Nanobody replacements at the surface of FtsK

Target, DNA translocase FtsK from Marinobacter nauticus (possibly a single domain): MASGPDTSAGMPGHGEGEGADPLYFEAVQLVTESRRASISRIQRVFKIGYTRASHLMDELEVNGVVSPADHNGVREVLAPKRAEVTA

Starting nanobody: DVQLQESGGGSVQAGGSLTLSCTASGLTYGFPRMGWYRQAPGKERELIATINWIETTRYKDSVQGRFIITRDNTGDNTKSTVTLQMNRLKPEDTAVYYCNTVDIYTGAQTWGQGTRVTVSS

Predicted structure:
Amino acid sequence: MASGPDTSAGMPGHGEGEGADPLYFEAVQLVTESRRASISRIQRVFKIGYTRASHLMDELEVNGVVSPADHNGVREVLAPKRAEVTA
Amino acid sequence: DVQLQESGGGSVQAGGSLTLSCTASGLTYGFPRMGWYRQAPGKERELIATINWIETTRYKDSVQGRFIITRDNTGDNTKSTVTLQMNRLKPEDTAVYYCNTVDIYTGAQTWGQGTRVTVSS
């Protein structure tokens, strides 16, 4: 049943399998390594539609990987590359 | 390994306030998403508040305006402390409250042992 709680009210998915996208951590890797926070790039690399890529971007924002979009729709990549912080 | 230390639970009369605290230690880097879940008797565990490392917050509608999650940035990158200020408590807020961290690169989660909050009329 796809009529679960409305997460667009600012609450992320439940994080324990409900609403989790299997591409999410690949998206984290893509964005942090490339330093580009672009829905179109996510679409192209993963060969997915806009809606799915937009949901991935929203989850990246909730976790602090990327900034909220500014008034021009531009986002910054906030999280460092994983290798730079695990030393 | 990440370890969580929760405190602040207890009993309070309806209309009262409580503050929960959770300190994550052993962090490799200071970036986890942190949050609070609760589980009332007979109900599923629900996420009620989150805060990420740049202090962006999100709340479940049922607690919006009554609960405030904040993050204390006074430690080094190996520790992070969050608090949940719970105001205007109602009997339906009675639950076990769990602190949680999520590693932003891997999704690895660490859970607290839970702290009981009882709100009596």

The target site combines helical residues, including Y24, F25, V28, D58 and E61 to N63, with loop residues such as H14, G64, V65 and L78 to P80, and extends to V85 and T86. Numbering is sequential along each chain, without an antibody scheme. All structures and outcomes are computed predictions, with no experimental backing.

1. Q: Binder P32, in CDR1, has no steady target contact. Is P32->E predicted to improve on the starting design? A: Yes, an improvement, and it is carried forward. E32 makes no steady contact either, but the pose shifts: binder R58 gains a salt bridge to target D58, I104 a backbone hydrogen bond to target Y24, and Y105 contact with target V28. Removing the rigid proline may let the loop settle differently.

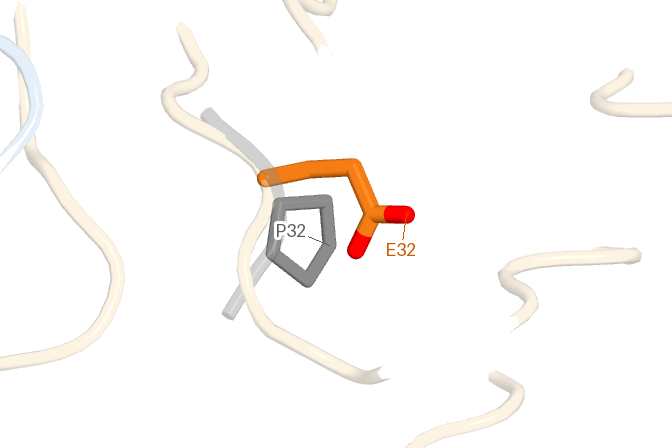
P32->E, with no target residue near enough to draw; close-ups show old side chains in gray, new ones in orange and target residues in blue. Only one of the repeated predictions is pictured each time, with dashes for its possible hydrogen bonds; the text goes by what most predictions agree on, which may be fewer bonds.

2. Q: In CDR2, binder N52 hydrogen-bonds to the backbone of target V62. In CDR3, Y105 bonds to that of target P80 and lies against V28, A79, R82 and V85. Will N52->L + Y105->S engage the target more strongly? A: No, far less strongly in the prediction. No reliable pose emerges. Losing the amide, the aromatic ring or both could be responsible.

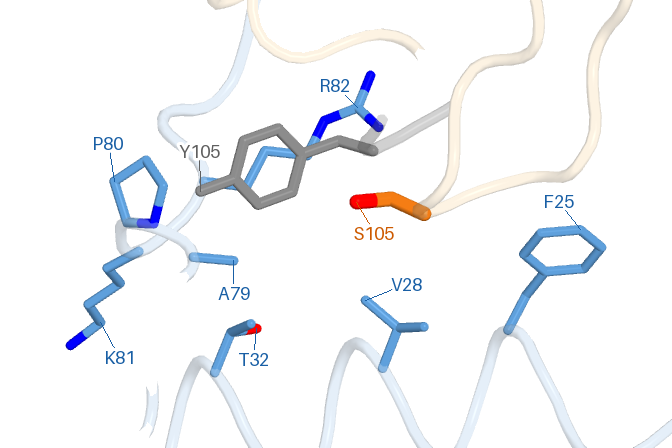
Y105->S, with target V28, A79, P80 and R82.

3. Q: Binder G30 in CDR1 has no steady contact, and I54 in CDR2 grazes target L78. Suppose G30->N + I54->L are introduced: what happens to binding? A: It is predicted to improve, and both join E32 in the best design so far. N30 makes no steady contact, while L54 rests against target L78. Leucine's shape may fit this hydrophobic neighbour better, though neither replacement is tested alone.

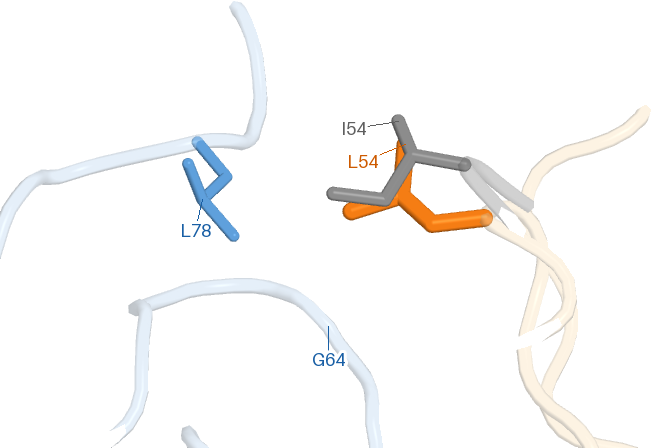
I54->L, with target G64 and L78.

4. Q: Binder R58 in CDR2 forms salt bridges with target D58 and E61; I104 in CDR3 bonds to target Y24 and touches N63 and V65. Does R58->K + I104->P at least match the best design so far? A: No, it is predicted to fall far short. The pose shifts, K58 lacks the bridge to target D58, and P104 misses target V65. Either loss may matter.

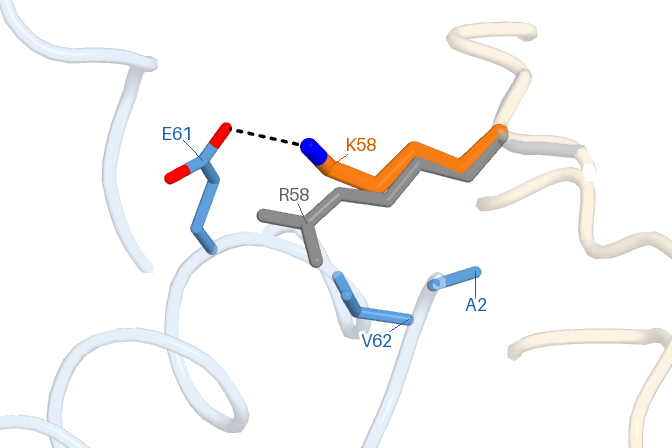
R58->K, with target E61 and V62 and the old binder overlaid on the new pose.

5. Q: Binder Y29 in CDR1 lies against target V85 and T86, and I104 meets target Y24, N63 and V65. Weaker or stronger with Y29->S + I104->M? A: Much weaker, as modelled. In a shifted pose, S29 only brushes target V85, while M104 touches target V65 and A79 but loses the Y24 bond. Serine may be too small, and methionine may seat CDR3 differently.

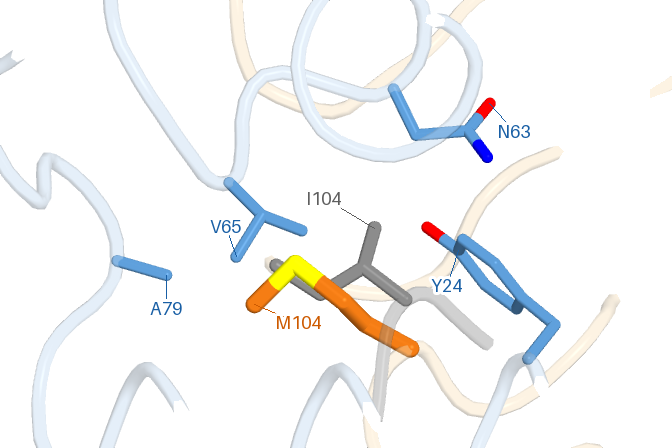
I104->M, with target Y24, N63, V65 and A79.

6. Q: In CDR1, binder F31 touches target P80 and V85, and R33 touches target V62 and N63. Is F31->R + R33->P favourable? A: No, it is predicted to be very unfavourable. Both positions lose their partners as the binder moves, with P33 now against target M11 and P12. A charge probably suits the nonpolar patch poorly, and proline may distort the loop.

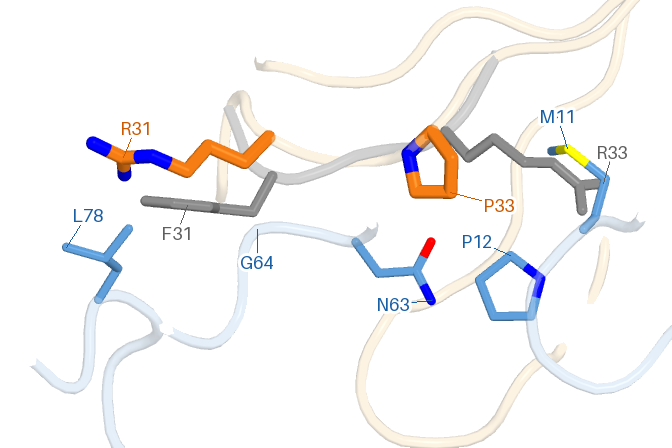
F31->R + R33->P, with target M11, P12, N63, G64 and L78.

7. Q: Binder R33 lies on target V62 and N63, while Q109 in CDR3 skims target H14 and E18. Is R33->K + Q109->D a predicted improvement? A: No, a large step backward. K33 hydrogen-bonds to target N63, but the shifted binder loses its bonds to target E61 and Y24. D109 sits near the similarly charged target E16. Lysine's shorter reach or charge repulsion could contribute.

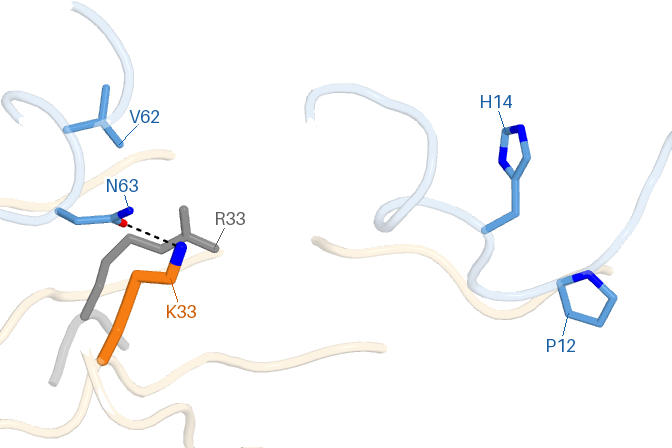
R33->K, with target P12, H14, V62 and N63.

8. Q: Binder R33 meets target V62 and N63, and R58 pairs with target D58 and E61. Will R33->L + R58->W engage the target more strongly? A: No, predicted binding is far weaker. The pose changes, with L33 against target M11 and N63 and W58 hardly reaching target V62. Neither side chain can pair with the target's acids, a plausible cost.

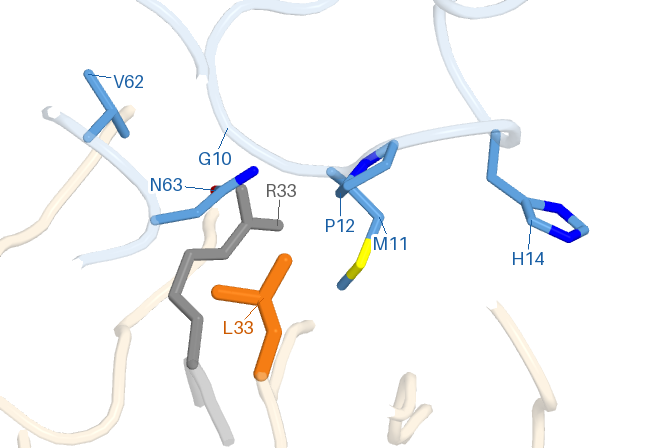
R33->L, with target M11, V62 and N63.

9. Q: Binder E32 has no steady target contact. Suppose E32->P restores the original residue: what happens? A: Predicted binding weakens greatly. P32 also lacks contact, but the binder shifts and loses its salt bridge to target E61 and its hydrogen bond to target Y24. This single replacement suggests that position 32 acts indirectly, perhaps through loop shape.

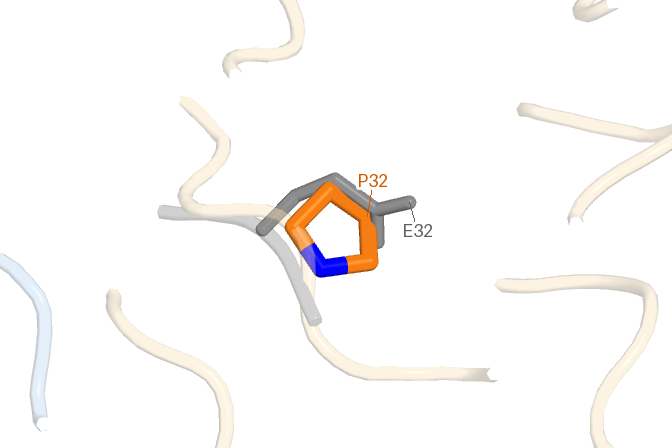
E32->P, with no target residue near enough to draw.

10. Q: Binder R33 touches target V62 and N63, and D103 in CDR3 grazes target Y24. Does R33->H + D103->I clear the bar set by the best design so far? A: No, the prediction falls far below it. H33 moves to target M11 and P12, I103 brushes target F25, and the bonds to target E61 and Y24 disappear. Histidine may be too short to stand in for arginine, though I103 could share the blame.

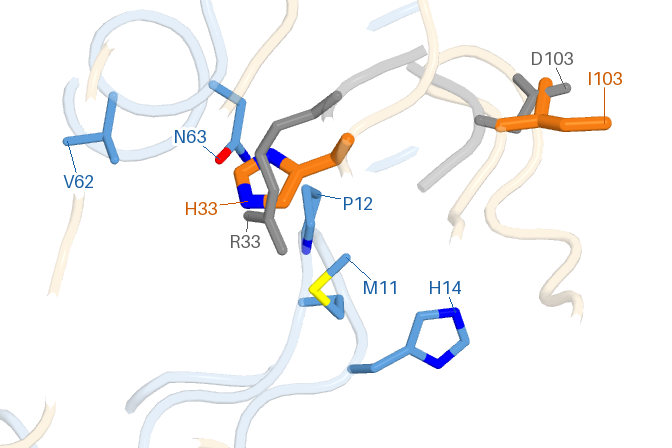
R33->H + D103->I, with target M11, P12, V62 and N63.

11. Q: Binder Y29 and F31 together cover target P80, V85 and T86. Weaker or stronger with Y29->H + F31->V? A: Far weaker, by prediction. H29 keeps only target V85, and V31 scarcely reaches target P80. In the altered pose, binder R58 trades target E61 for E59. The smaller side chains probably cover this patch less well.

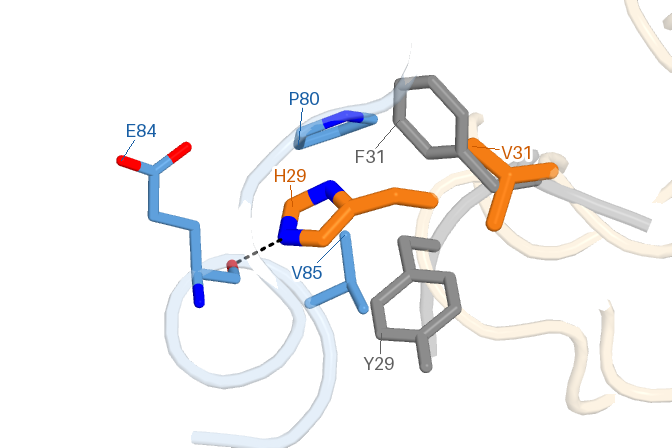
Y29->H + F31->V, with target P80, E84 and V85 and the old binder overlaid on the new pose.

12. Q: Binder R58 bridges to target D58 and E61, and D103 lightly contacts target Y24. Is R58->F + D103->N a favourable change? A: No, it is computed to be unfavourable. The pose shifts and F58 lies against target H14 and V62, while N103 still grazes target Y24. The ring's packing may only partly make up for the lost salt bridges.

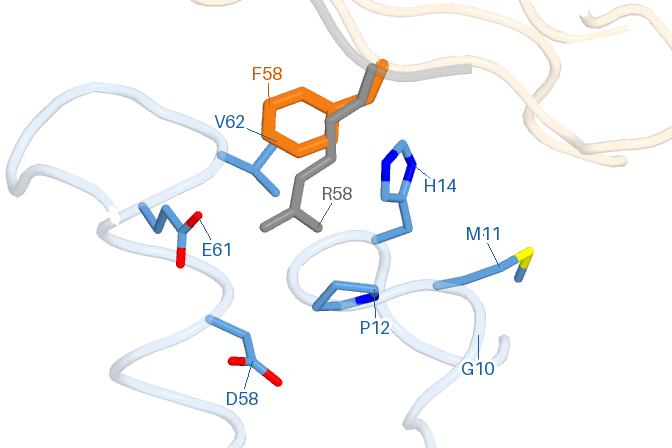
R58->F, with target H14, D58, E61 and V62.

13. Q: Binder V102 in CDR3 just reaches target H14 and N63. Is V102->T predicted to improve on the best design so far? A: No, it is a major setback. T102 has no steady contact, and the pose shifts, with binder W53 gaining a hydrogen bond to the backbone of target N63. The contacts do not explain so large a drop.

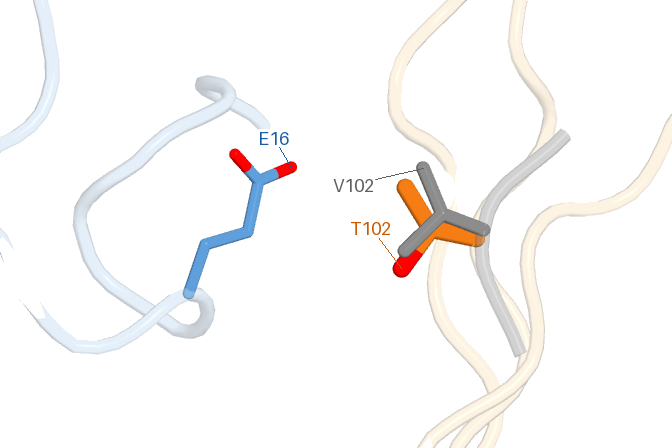
V102->T, with target E16 and the old binder overlaid on the new pose.

14. Q: Binder R58 pairs with target D58 and E61, and Y105 nestles among target V28, A79, P80, R82 and V85. Will R58->K + Y105->N bind more strongly? A: No, far less strongly as modelled, with no dependable pose. Both designs that replace Y105 end this way, suggesting that its ring is an anchor, although each carries a second replacement.

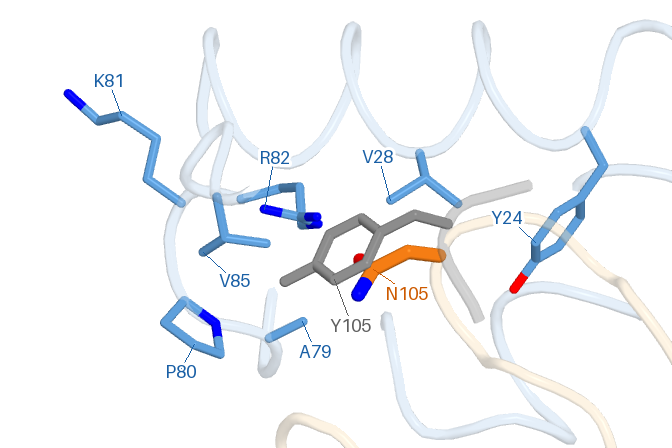
Y105->N, with target V28, A79, P80, R82 and V85.

15. Q: Binder R33 rests on target V62 and N63. Suppose R33->G is introduced: what follows? A: Binding is expected to weaken sharply. G33 has no steady contact, and the shifted binder gains contacts with target H14 but loses others, including the bridge to target E61. With nothing else replaced, the arginine appears to help hold the whole pose.

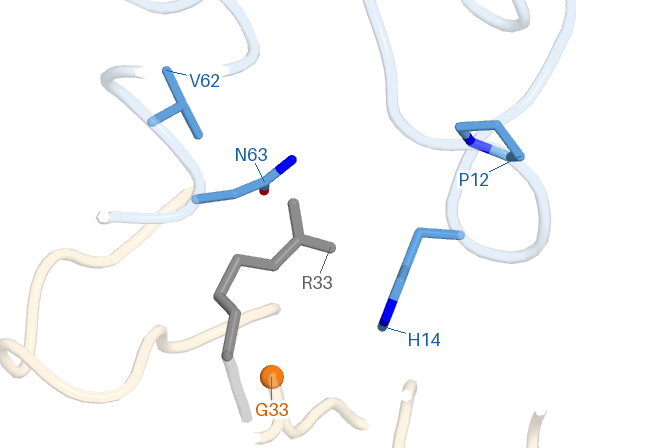
R33->G, with target P12, H14, V62 and N63.

16. Q: Binder W53 in CDR2 hydrogen-bonds to the backbone of target G64 and lies across G64, L78 and A79. Is W53->E at least as good as the best design so far? A: No, it is predicted to fall far short. The binder cannot be placed reliably. A smaller, charged side chain is probably a poor substitute for a broad ring on this nonpolar surface.

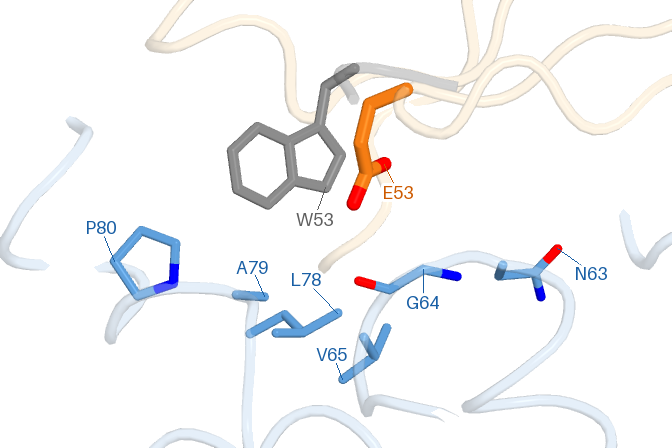
W53->E, with target G64, L78 and A79.

17. Q: Binder R33 contacts target V62 and N63, and L54 contacts target L78. Weaker or stronger with R33->G + L54->R? A: Much weaker in the prediction. R54 still lies on target L78, but G33 only skims target H14, and the shifted pose loses the bonds to target E61 and Y24. R33->G alone does great harm, so the effect of R54 is unclear.

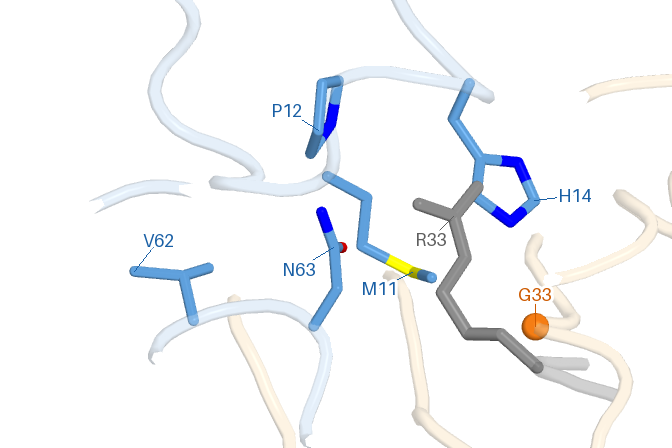
R33->G, with target H14, V62 and N63.

18. Q: Binder Q109 brushes target H14 and E18. Is Q109->E favourable? A: It is predicted to be neutral and is not kept. The pose shifts, and E109 rests against target E16. An acid seems tolerable here, which hints that R33->K is the larger problem in design 7.

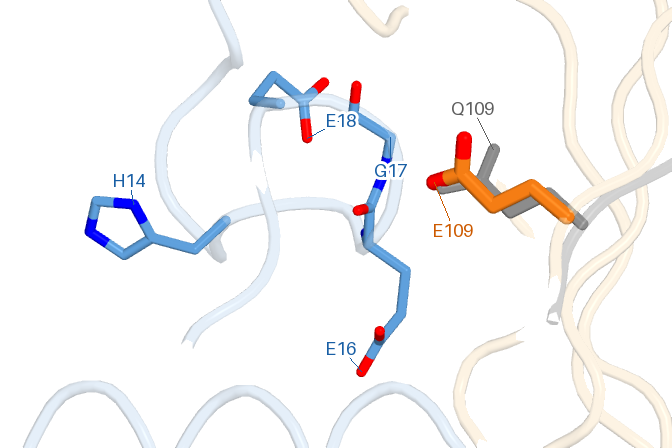
Q109->E, with target H14, E16 and E18.

19. Q: Binder Y29 covers target V85 and T86, and R33 meets target V62 and N63. Is Y29->R + R33->K a predicted improvement? A: No, a large step backward. R29 only grazes target E84. K33 hydrogen-bonds to target N63 and the P12 backbone, but the binder moves and loses its bonds to target E61 and Y24. The new bonds apparently cannot repay the lost contacts.

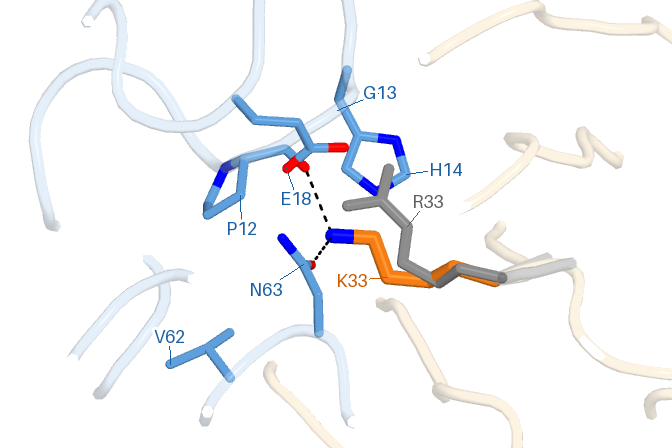
R33->K, with target P12, H14, V62 and N63.

The best overall is design 3, carrying G30->N + P32->E + I54->L. It has a confidently modelled interface and is predicted to bind far better than the start.

Final sequence: DVQLQESGGGSVQAGGSLTLSCTASGLTYNFERMGWYRQAPGKERELIATINWLETTRYKDSVQGRFIITRDNTGDNTKSTVTLQMNRLKPEDTAVYYCNTVDIYTGAQTWGQGTRVTVSS

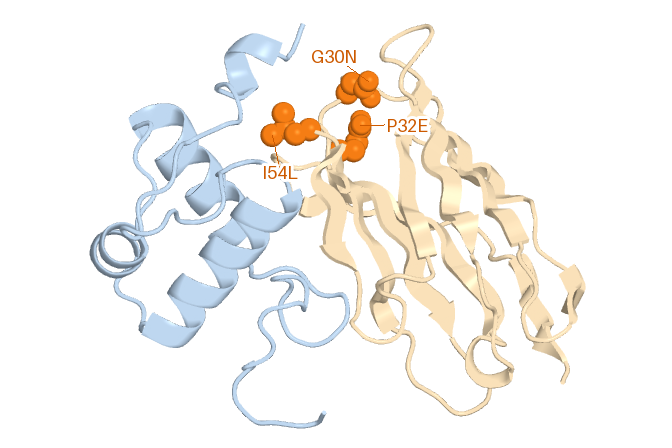
The final complex, with the target in pale blue, the binder in pale orange and side chains that differ from the start as orange spheres.

For this target, the predictions favour large aromatic side chains on the nonpolar surfaces: binder W53 against target G64, L78 and A79, binder Y105 between target V28 and the P80 region, and binder Y29 and F31 around target V85. They also favour binder R33 over target V62 and N63, binder R58 facing the acidic target D58 and E61, and aliphatic binder L54 and I104 against target L78 and V65, respectively. Among these, only W53 and R33 are tested by single replacements.

The predictions disfavour proline at binder position 32, where glutamate does better, and threonine in place of V102, although both positions have little or no target contact. They also argue against shrinking or charging the aromatics and against exchanging either arginine, even for lysine. Many designs with weaker predicted binding lose the salt bridge to target E61 or the hydrogen bond to target Y24, so both look worth preserving.